An aspartate in a loop of the bacterial ribosome assembly RNA-binding protein YhbY sits at the heart of this site, where both chains of the starting antibody Fv reach it. Around it lie a helical surface, the target's N-terminus and a proline-containing loop.

Target sequence: MRLTGKQLRHLRALGHHLDPVVQLGKHGITDAVVAATNEAITVHELVKVKRSADCPTSKQDMAAELARALDAEVVQILGHTALLYRRHPDKPVIELPR

Starting Fv: VH: EVQLVESGGGLVQPKGSLKLSCAASGFDFGFLSMNWVRQAPGKGLEWVARIQSESLSYVTYYADSVKDRFTISRDDSQSMLYLQMNNLKTEDTAMYYCVRSVRLYWGQGTSVTVSS VL: DIQMTQSPASLSASVGETVTITCRASGNLYNRLAWFQQKQGKSPQLLVYNAKYLADGVPSRFSGSGSGTQYSLKINSLQPEDFGSYYCQHKGIKQLTFGGGTKLEIK

Co-folded model of the target and the binder:
């Protein structure tokens, strides 16, 4: 099952003004980063993550690896940020367009 | 309401094969990673296998004890999870549970007994 | 791989008592730990996720706490329906890891 283009655009619009919940530094993706992101996405469903200039992980790898570790979807990769989405399976807080 | 209903368990001889099924309903099955977990009689819980969603390329992971004998798979169009069990051993005897990874929901289980 | 040690293995208590079950991990879990209740003959049910958040419908007499390598489940004022087995669980990137369980029996 995949998000539609309309649904992705909706999520990108919602995510535009979000502050990053975590920032990846020189150690890249760590267990601490995964755990902090997991806590935030469990509550908010849509979260933004950011990499610093000295992060060894590329923005594409950051998005892909975090999504895999969290069972999340990549909604956007923009500059040094990525927008990740994980829908609450029972009680979603974000309404997706049809 | 969320439901996970396992089936396909039974009595099977050592070195035999069995295929378990799990029918999911009440949530968007195709977006979620799914697991099999087992519990031998009177014992604790043991993770068996995991399969990720289509957006994560259906990557699979297996416990060492079942690797190369068990195959996890899914059919998102029918909201079904499967476990193909080959070359069964007596130590595979357990209740097998279908488990949703996010918001961890467990089915009722299906019983597998491997005995001569 | 993370190893988890759950204690005690068994516990006898009376209705109305307060009990605490602990789970110790071989490495930092960063609060990625859940607690489950399993009644005799039934499947496990989620009580606590991310170390401290109650699952929907779980009574407030249950609470989770801890950080790092040590986590606890506290049950205030035990009720008859609370007797059964309890498991802690960590979700790693690849696999789920379970504690050995705690059997809570009525005294």
């Amino acid at each position: 099952m995949r998000l539609t283009g309309k649904q992705l655009r909706h999520l990108r619009a919602l995510g535009h003004h979000l502050d990053p919940v975590v920032q990846l530094g020189k150690h890249g993706i760590t267990d601490a980063v995964v755990a902090a992101t997991n806590e935030a996405i469990t509550v908010h469903e849509l979260v933004k993550v950011k990499r610093s200039a000295d992060c060894p992980t590329s923005k594409q790898d950051m998005a892909a690896e975090l999504a895999r570790a969290l069972d999340a979807e990549v909604v956007q990769i923009l500059g040094h940020t990525a927008l990740l989405y994980r829908r609450h399976p029972d009680k979603p807080v974000i309404e997706l367009p049809r | 309401e969320v439901q996970l209903v396992e089936s396909g368990g039974g009595l099977v001889q050592p070195k035999g094969s069995l295929k378990l099924s799990c029918a999911a309903s009440g949530f968007d099955f195709g977006f979620l990673s799914m697991n099999w977990v087992r519990q031998a009689p009177g014992k604790g819980l043991e993770w068996v296998a995991r399969i990720q969603s289509e957006s994560l390329s259906y990557v699979t992971y297996y416990a060492d004890s079942v690797k190369d004998r068990f195959t996890i798979s899914r059919d998102d169009s029918q909201s079904m999870l499967y476990l193909q069990m080959n070359n069964l051993k007596t130590e595979d005897t357990a209740m097998y549970y279908c488990v949703r990874s996010v918001r961890l929901y467990w089915g009722q289980g299906t019983s597998v007994t491997v005995s001569s | 791989d993370i190893q988890m040690t759950q204690s005690p293995a068994s516990l006898s208590a009376s209705v109305g008592e307060t009990v605490t079950i602990t789970c110790r991990a071989s490495g930092n879990l960063y609060n990625r730990l859940a607690w489950f209740q399993q009644k005799q003959g039934k499947s496990p049910q989620l009580l606590v996720y991310n170390a401290k958040y109650l699952a929907d419908g779980v009574p407030s007499r249950f609470s989770g706490s801890g950080s790092g390598t040590q986590y606890s489940l506290k049950i205030n004022s035990l009720q008859p329906e609370d007797f059964g087995s309890y498991y802690c669980q960590h979700k790693g990137i690849k696999q789920l890891t379970f504690g050995g369980g705690t059997k809570l029996e009525i005294k």

Every structure and binding effect here is computed, not measured. Binder residues carry H: (heavy) or L: (light), target residues have no prefix, and numbering runs sequentially along each chain.

That aspartate is D71, and it starts out salt-bridged to H:R50 and L:K91. The heavy chain also surrounds P89, while the light chain covers the helix around A35.

The first mutant is H:R100W, and predicted binding deteriorates sharply. This CDR-H3 arginine lies against P89 and forms a salt bridge with D90. With tryptophan, the complex cannot be placed reliably. A bulky neutral ring has no way to replace that charge pairing, which is a plausible cause.

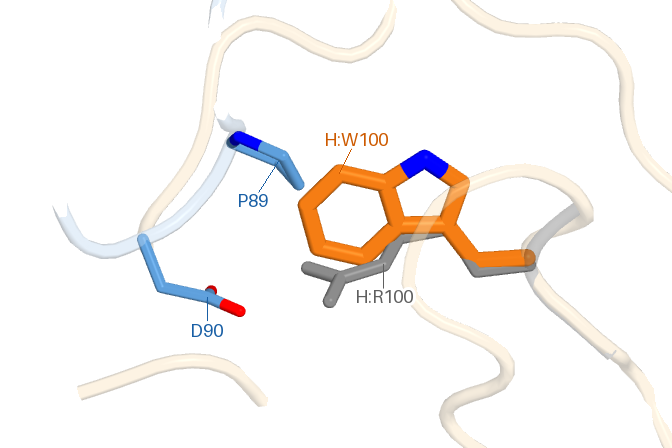
H:R100W overlaid on the earlier pose near P89 and D90, with the old side chain gray, the new one orange and target residues blue. These views use one predicted model apiece and draw its polar contacts as dashes; the text goes by what most predictions agree on, which may be fewer bonds.

H:F27L, compared with the starting design, is predicted to be far worse. The CDR-H1 phenylalanine rests against P89, and the leucine mutant has no dependable binding geometry. Aromatic rings suit proline, but this one may also support the shape of its own loop.

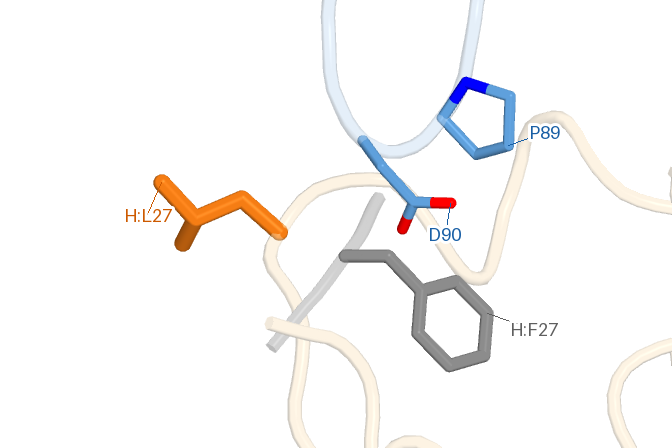
H:F27L overlaid on the earlier pose, beside P89 and D90.

With H:Q52K, the binder likely ranks far below the starting design. The CDR-H2 glutamine hydrogen-bonds to D71 and the backbone of R68, whereas lysine yields no trustworthy arrangement. A positive charge near D71 looks attractive, but H:R50 and L:K91 are already there, so another may crowd them.

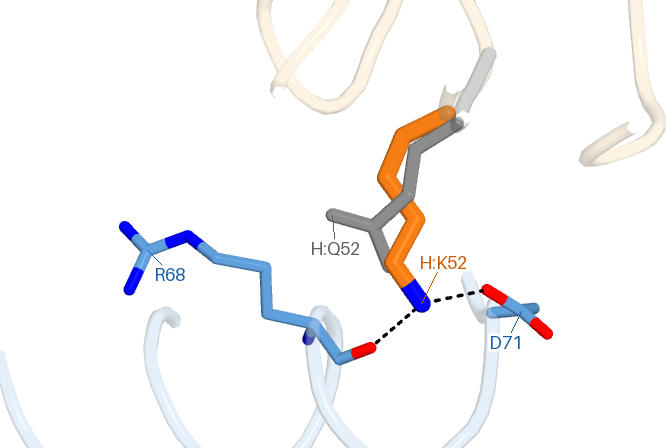
H:Q52K with R68 and D71.

The swap H:S101G tightens the predicted grip, and this mutant becomes the current lead. Serine and glycine both only graze D71, so the differences lie elsewhere. H:V102 gains contact with D71 and R86, and L:R32 with N38, while H:F27 leaves P89 and L:Y53 loses its hydrogen bond to E39. Glycine perhaps lets CDR-H3 settle so that the neighboring valine fits more closely.

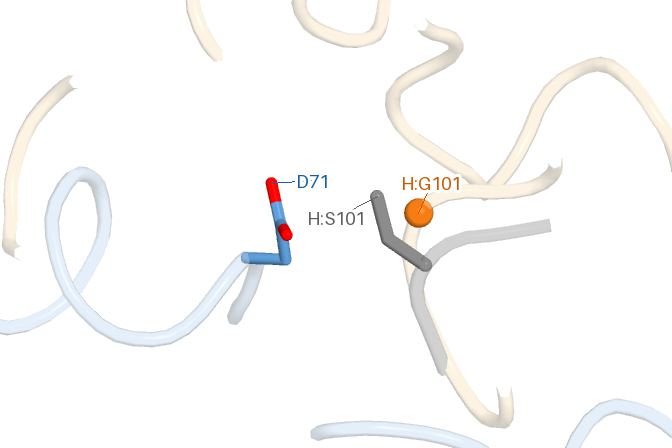
H:S101G next to D71.

In the mutant combining H:Q52E and L:Y30V, modelled binding is much weaker than in the current lead. The glutamine touches R68 and hydrogen-bonds to its backbone, and the CDR-L1 tyrosine covers D31, A32 and A35. The mutant has no reliable placement. Glutamate could repel D71 and valine could be too short to cover the helix, but their effects cannot be separated.

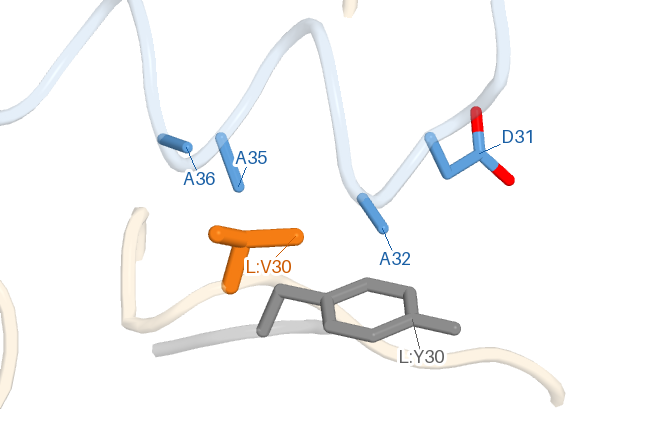
L:Y30V overlaid on the earlier pose, with D31, A32, A35 and A36.

For H:R50N with H:E54Y, binding probably deteriorates a great deal. In the lead, H:R50 only brushes D71, while H:E54 lies along R2 and forms a salt bridge with it. Both CDR-H2 charges disappear in the mutant, and no convincing complex emerges. Lost charge complementarity is a reasonable guess, though either swap could be responsible.

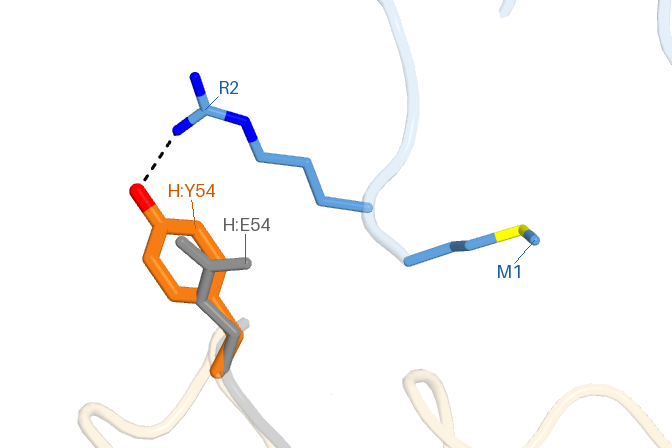
H:E54Y with M1 and R2.

H:E54W plus H:R103L comes out about equivalent to the current lead in the prediction, and neither is kept. Tryptophan stays against R2 without the salt bridge, and leucine touches H88 and P89 as arginine does. Hydrogen bonds appear from L:N50 to N38 and from L:Y53 to E39, while H:V102 loses D71. Gains and losses may cancel, but neither original charge looks indispensable in this combination.

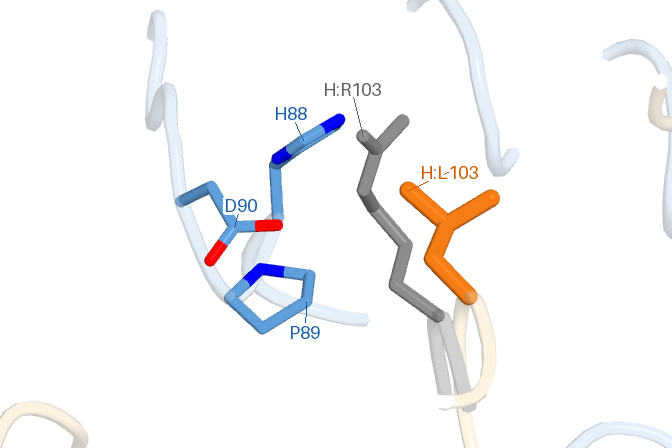
H:R103L with H88, P89 and D90.

With H:L56V and H:V102D, the binder likely ranks far below the current lead. The shorter H:V56 keeps A67 and R68 but no longer reaches D71. In CDR-H3, a valine that meets D71, R86 and P89 becomes a carboxylate close to D90. H:R103 also loses H88 and P89, and H:F31 loses E73, although hydrogen bonds to D71 and N38 appear elsewhere. Repulsion from D90 is the natural suspect, but that swap is not tested alone.

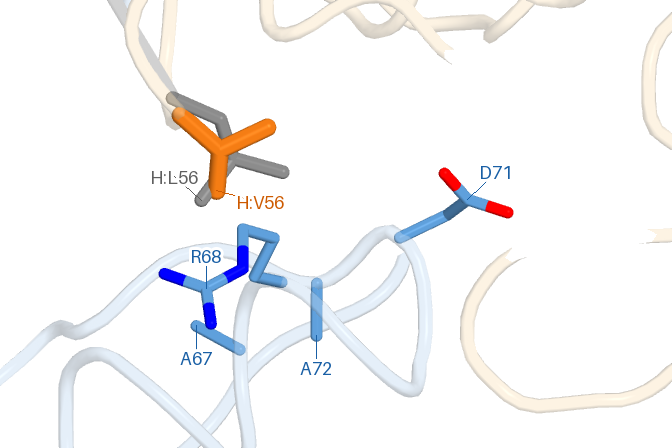
H:L56V with A67, R68, D71 and A72.

Making the swap L:Y53H leaves the predicted grip about as it was, so the lead stands. The CDR-L2 tyrosine only skims E39 at this stage, and histidine makes no lasting contact. There seems to be little to lose here.

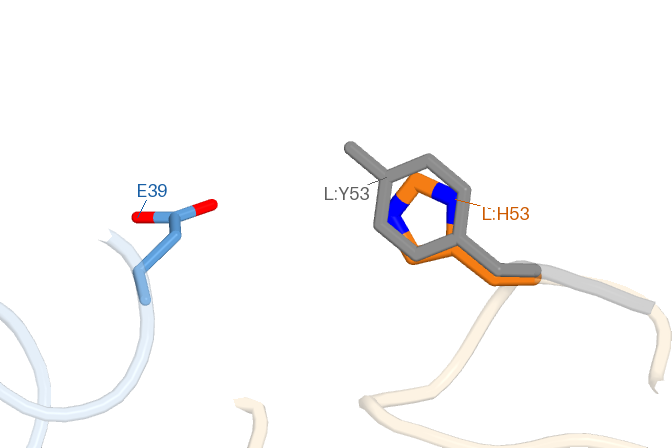
L:Y53H near E39.

In the H:Q52Y mutant, binding is expected to be weaker than in the current lead. Tyrosine keeps the contact with R68 and the hydrogen bond to its backbone, and also touches D71. H:S33 gains a backbone hydrogen bond to D71 as well. These added contacts do not explain the decline, though the ring may be too bulky for the space.

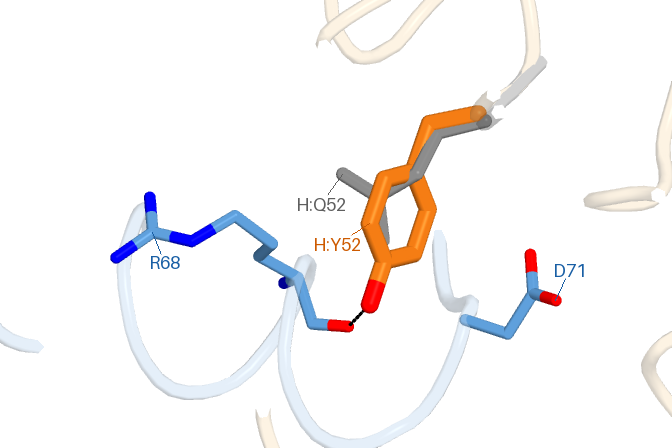
H:Q52Y with R68 and D71.

For H:G101R, predicted binding falls steeply. Glycine scarcely meets D71, and the arginine mutant finds no well-defined fit. Since glycine also outperforms serine, room or backbone freedom probably matters more here than a possible salt bridge.

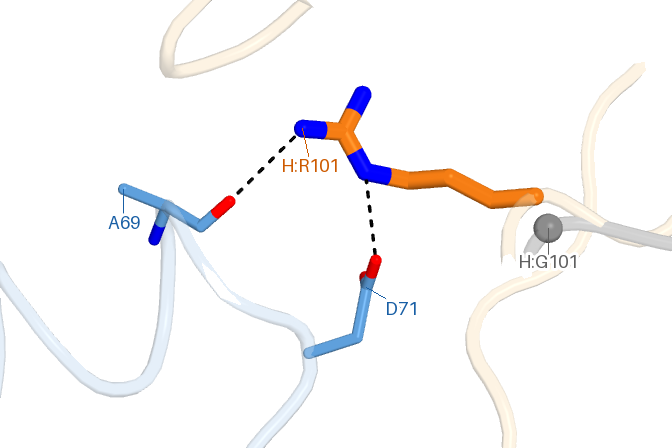
H:G101R with A69 and D71.

H:S55N, set against the current lead, is computed to be worse. The CDR-H2 serine touches E73 and hydrogen-bonds to it. Asparagine does the same and also reaches R2, while L:N50 gains a hydrogen bond to N38. Nothing in these contacts accounts for the loss.

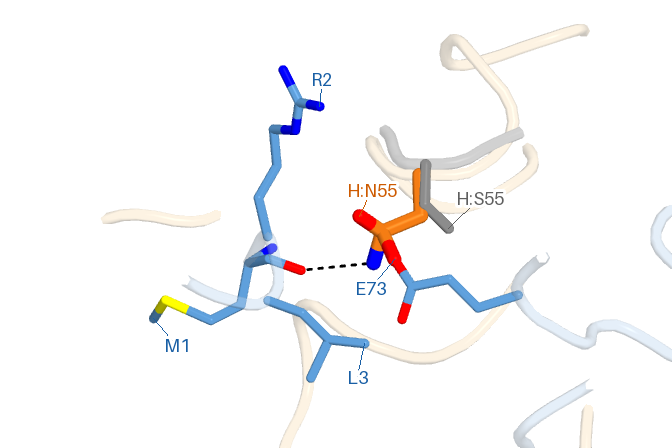
H:S55N with M1, R2, L3 and E73.

With H:R103Q and L:Y30F, the binder likely ranks above the current lead, and both swaps carry forward. Glutamine still lies against H88 and P89, and phenylalanine still covers D31, A32 and A35. L:Y53 regains its hydrogen bond to E39, and H:F31 loses contact with E73. Shedding a charge near a loop rich in basic residues might help, as might dropping a hydroxyl over the alanines, but neither swap can take the credit alone.

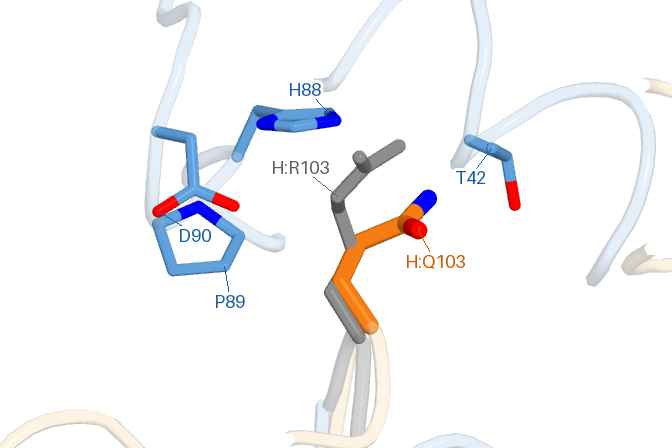
H:R103Q with T42, H88, P89 and D90.

Swapping in H:G101K and L:I93M greatly loosens the predicted grip. In the lead, the glycine is marginally in touch with D71 and the CDR-L3 isoleucine sits against A69. The mutant's placement is too uncertain to read contacts from. Lysine echoes the earlier arginine at H:101, although methionine may contribute too.

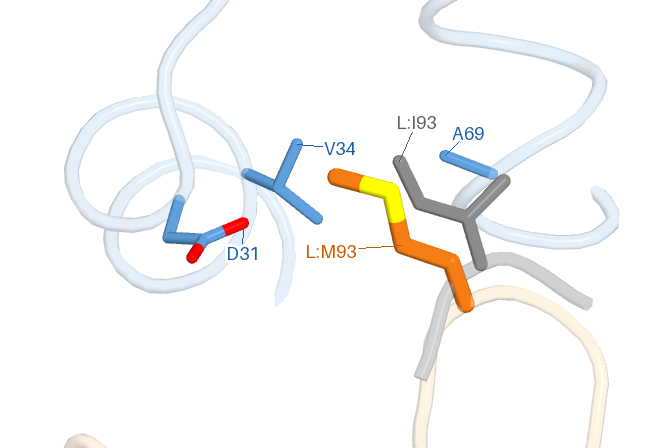
L:I93M with D31, V34 and A69.

In the H:Q52L mutant, modelled binding is stronger than in the current lead, which it replaces. Glutamine's hydrogen bond to the R68 backbone gives way to nonpolar contact with that residue. Arginine has a hydrocarbon stem that leucine can rest against, and leucine is cheaper to strip of water than an amide. Taken with the lysine, tyrosine and paired glutamate results, this suggests a preference for a medium-sized, uncharged side chain.

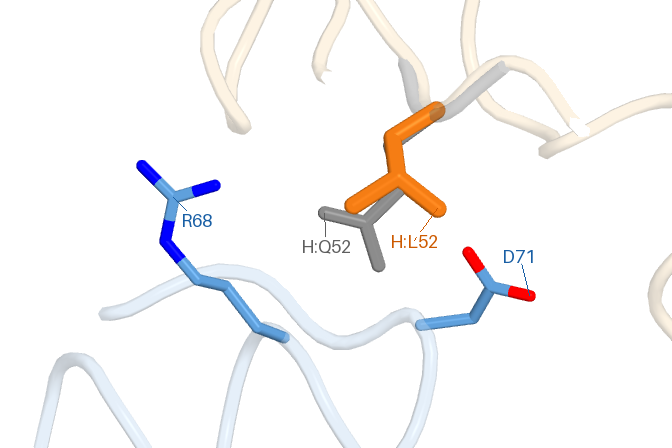
H:Q52L with R68 and D71.

For L:R32K, binding probably deteriorates severely. The CDR-L1 arginine spans A35 and N38, whereas lysine touches only N38. The charge is unchanged, so the broad, flat end of arginine is presumably what suits this helix.

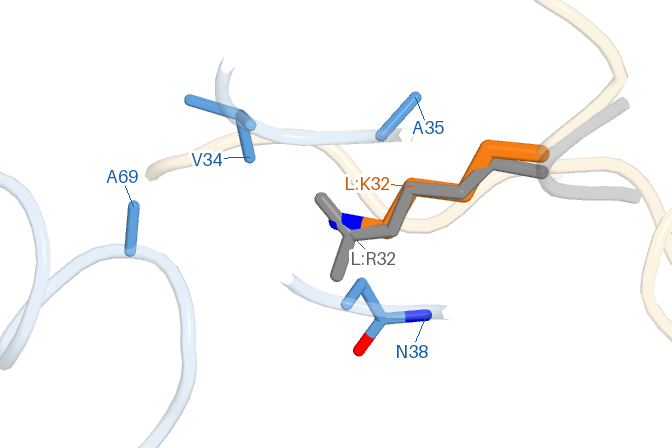
L:R32K with V34, A35, N38 and A69.

L:R32L is predicted to be worse than the current lead, so arginine stays. Leucine keeps contact with both A35 and N38, which may be why it costs less than lysine. The contacts do not show why it still trails arginine.

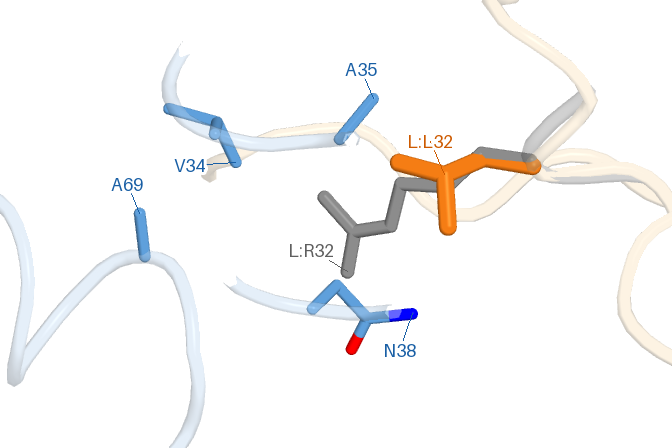
L:R32L with V34, A35, N38 and A69.

The best design overall carries H:Q52L, H:S101G, H:R103Q and L:Y30F. It is predicted to bind far better than the start, with a confidently modelled interface.

Final Fv: VH: EVQLVESGGGLVQPKGSLKLSCAASGFDFGFLSMNWVRQAPGKGLEWVARILSESLSYVTYYADSVKDRFTISRDDSQSMLYLQMNNLKTEDTAMYYCVRGVQLYWGQGTSVTVSS VL: DIQMTQSPASLSASVGETVTITCRASGNLFNRLAWFQQKQGKSPQLLVYNAKYLADGVPSRFSGSGSGTQYSLKINSLQPEDFGSYYCQHKGIKQLTFGGGTKLEIK

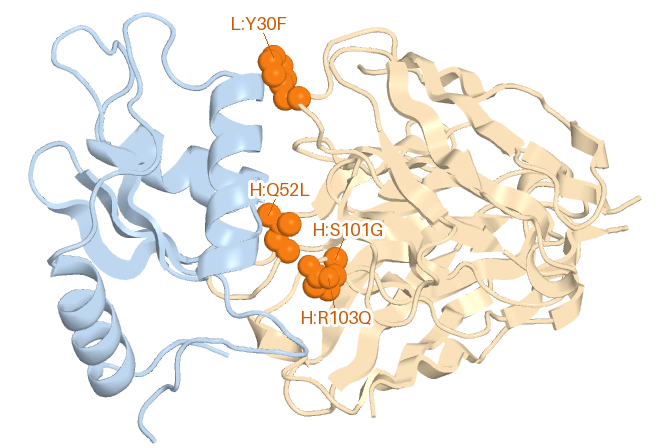
The final complex, with the target pale blue, the binder pale orange and side chains that differ from the start as orange spheres.

For this target, the predictions favor a binder that gives D71 polar partners and uncharged surroundings. H:R50 and L:K91 supply salt bridges, H:S33 a hydrogen bond, and H:L56 and H:V102 nonpolar cover. Nearby, the preferred residues are glycine at H:101 and leucine at H:52, against R68.

On the P89 loop, they favor arginine at H:100 to pair with D90, with H:L32, H:V102 and H:Q103 around the proline. H:F27 is worth keeping even though its direct contact is gone. On the helix, they favor an aromatic ring at L:30 and arginine at L:32, and at E73 a small hydrogen-bonding H:S55. H:E54 pairs with R2 but may be replaceable, as may L:Y53. The salt bridges from H:D28 to R87 and L:D56 to K91, and H:F31 on the N-terminus, complete the modelled interface but are untested.

The predictions argue against long basic side chains at H:101, charge or a large ring at H:52, tryptophan at H:100 and, more tentatively, an acid at H:102 beside D90. They also caution against assuming that a swap is safe because it keeps a charge or adds a contact.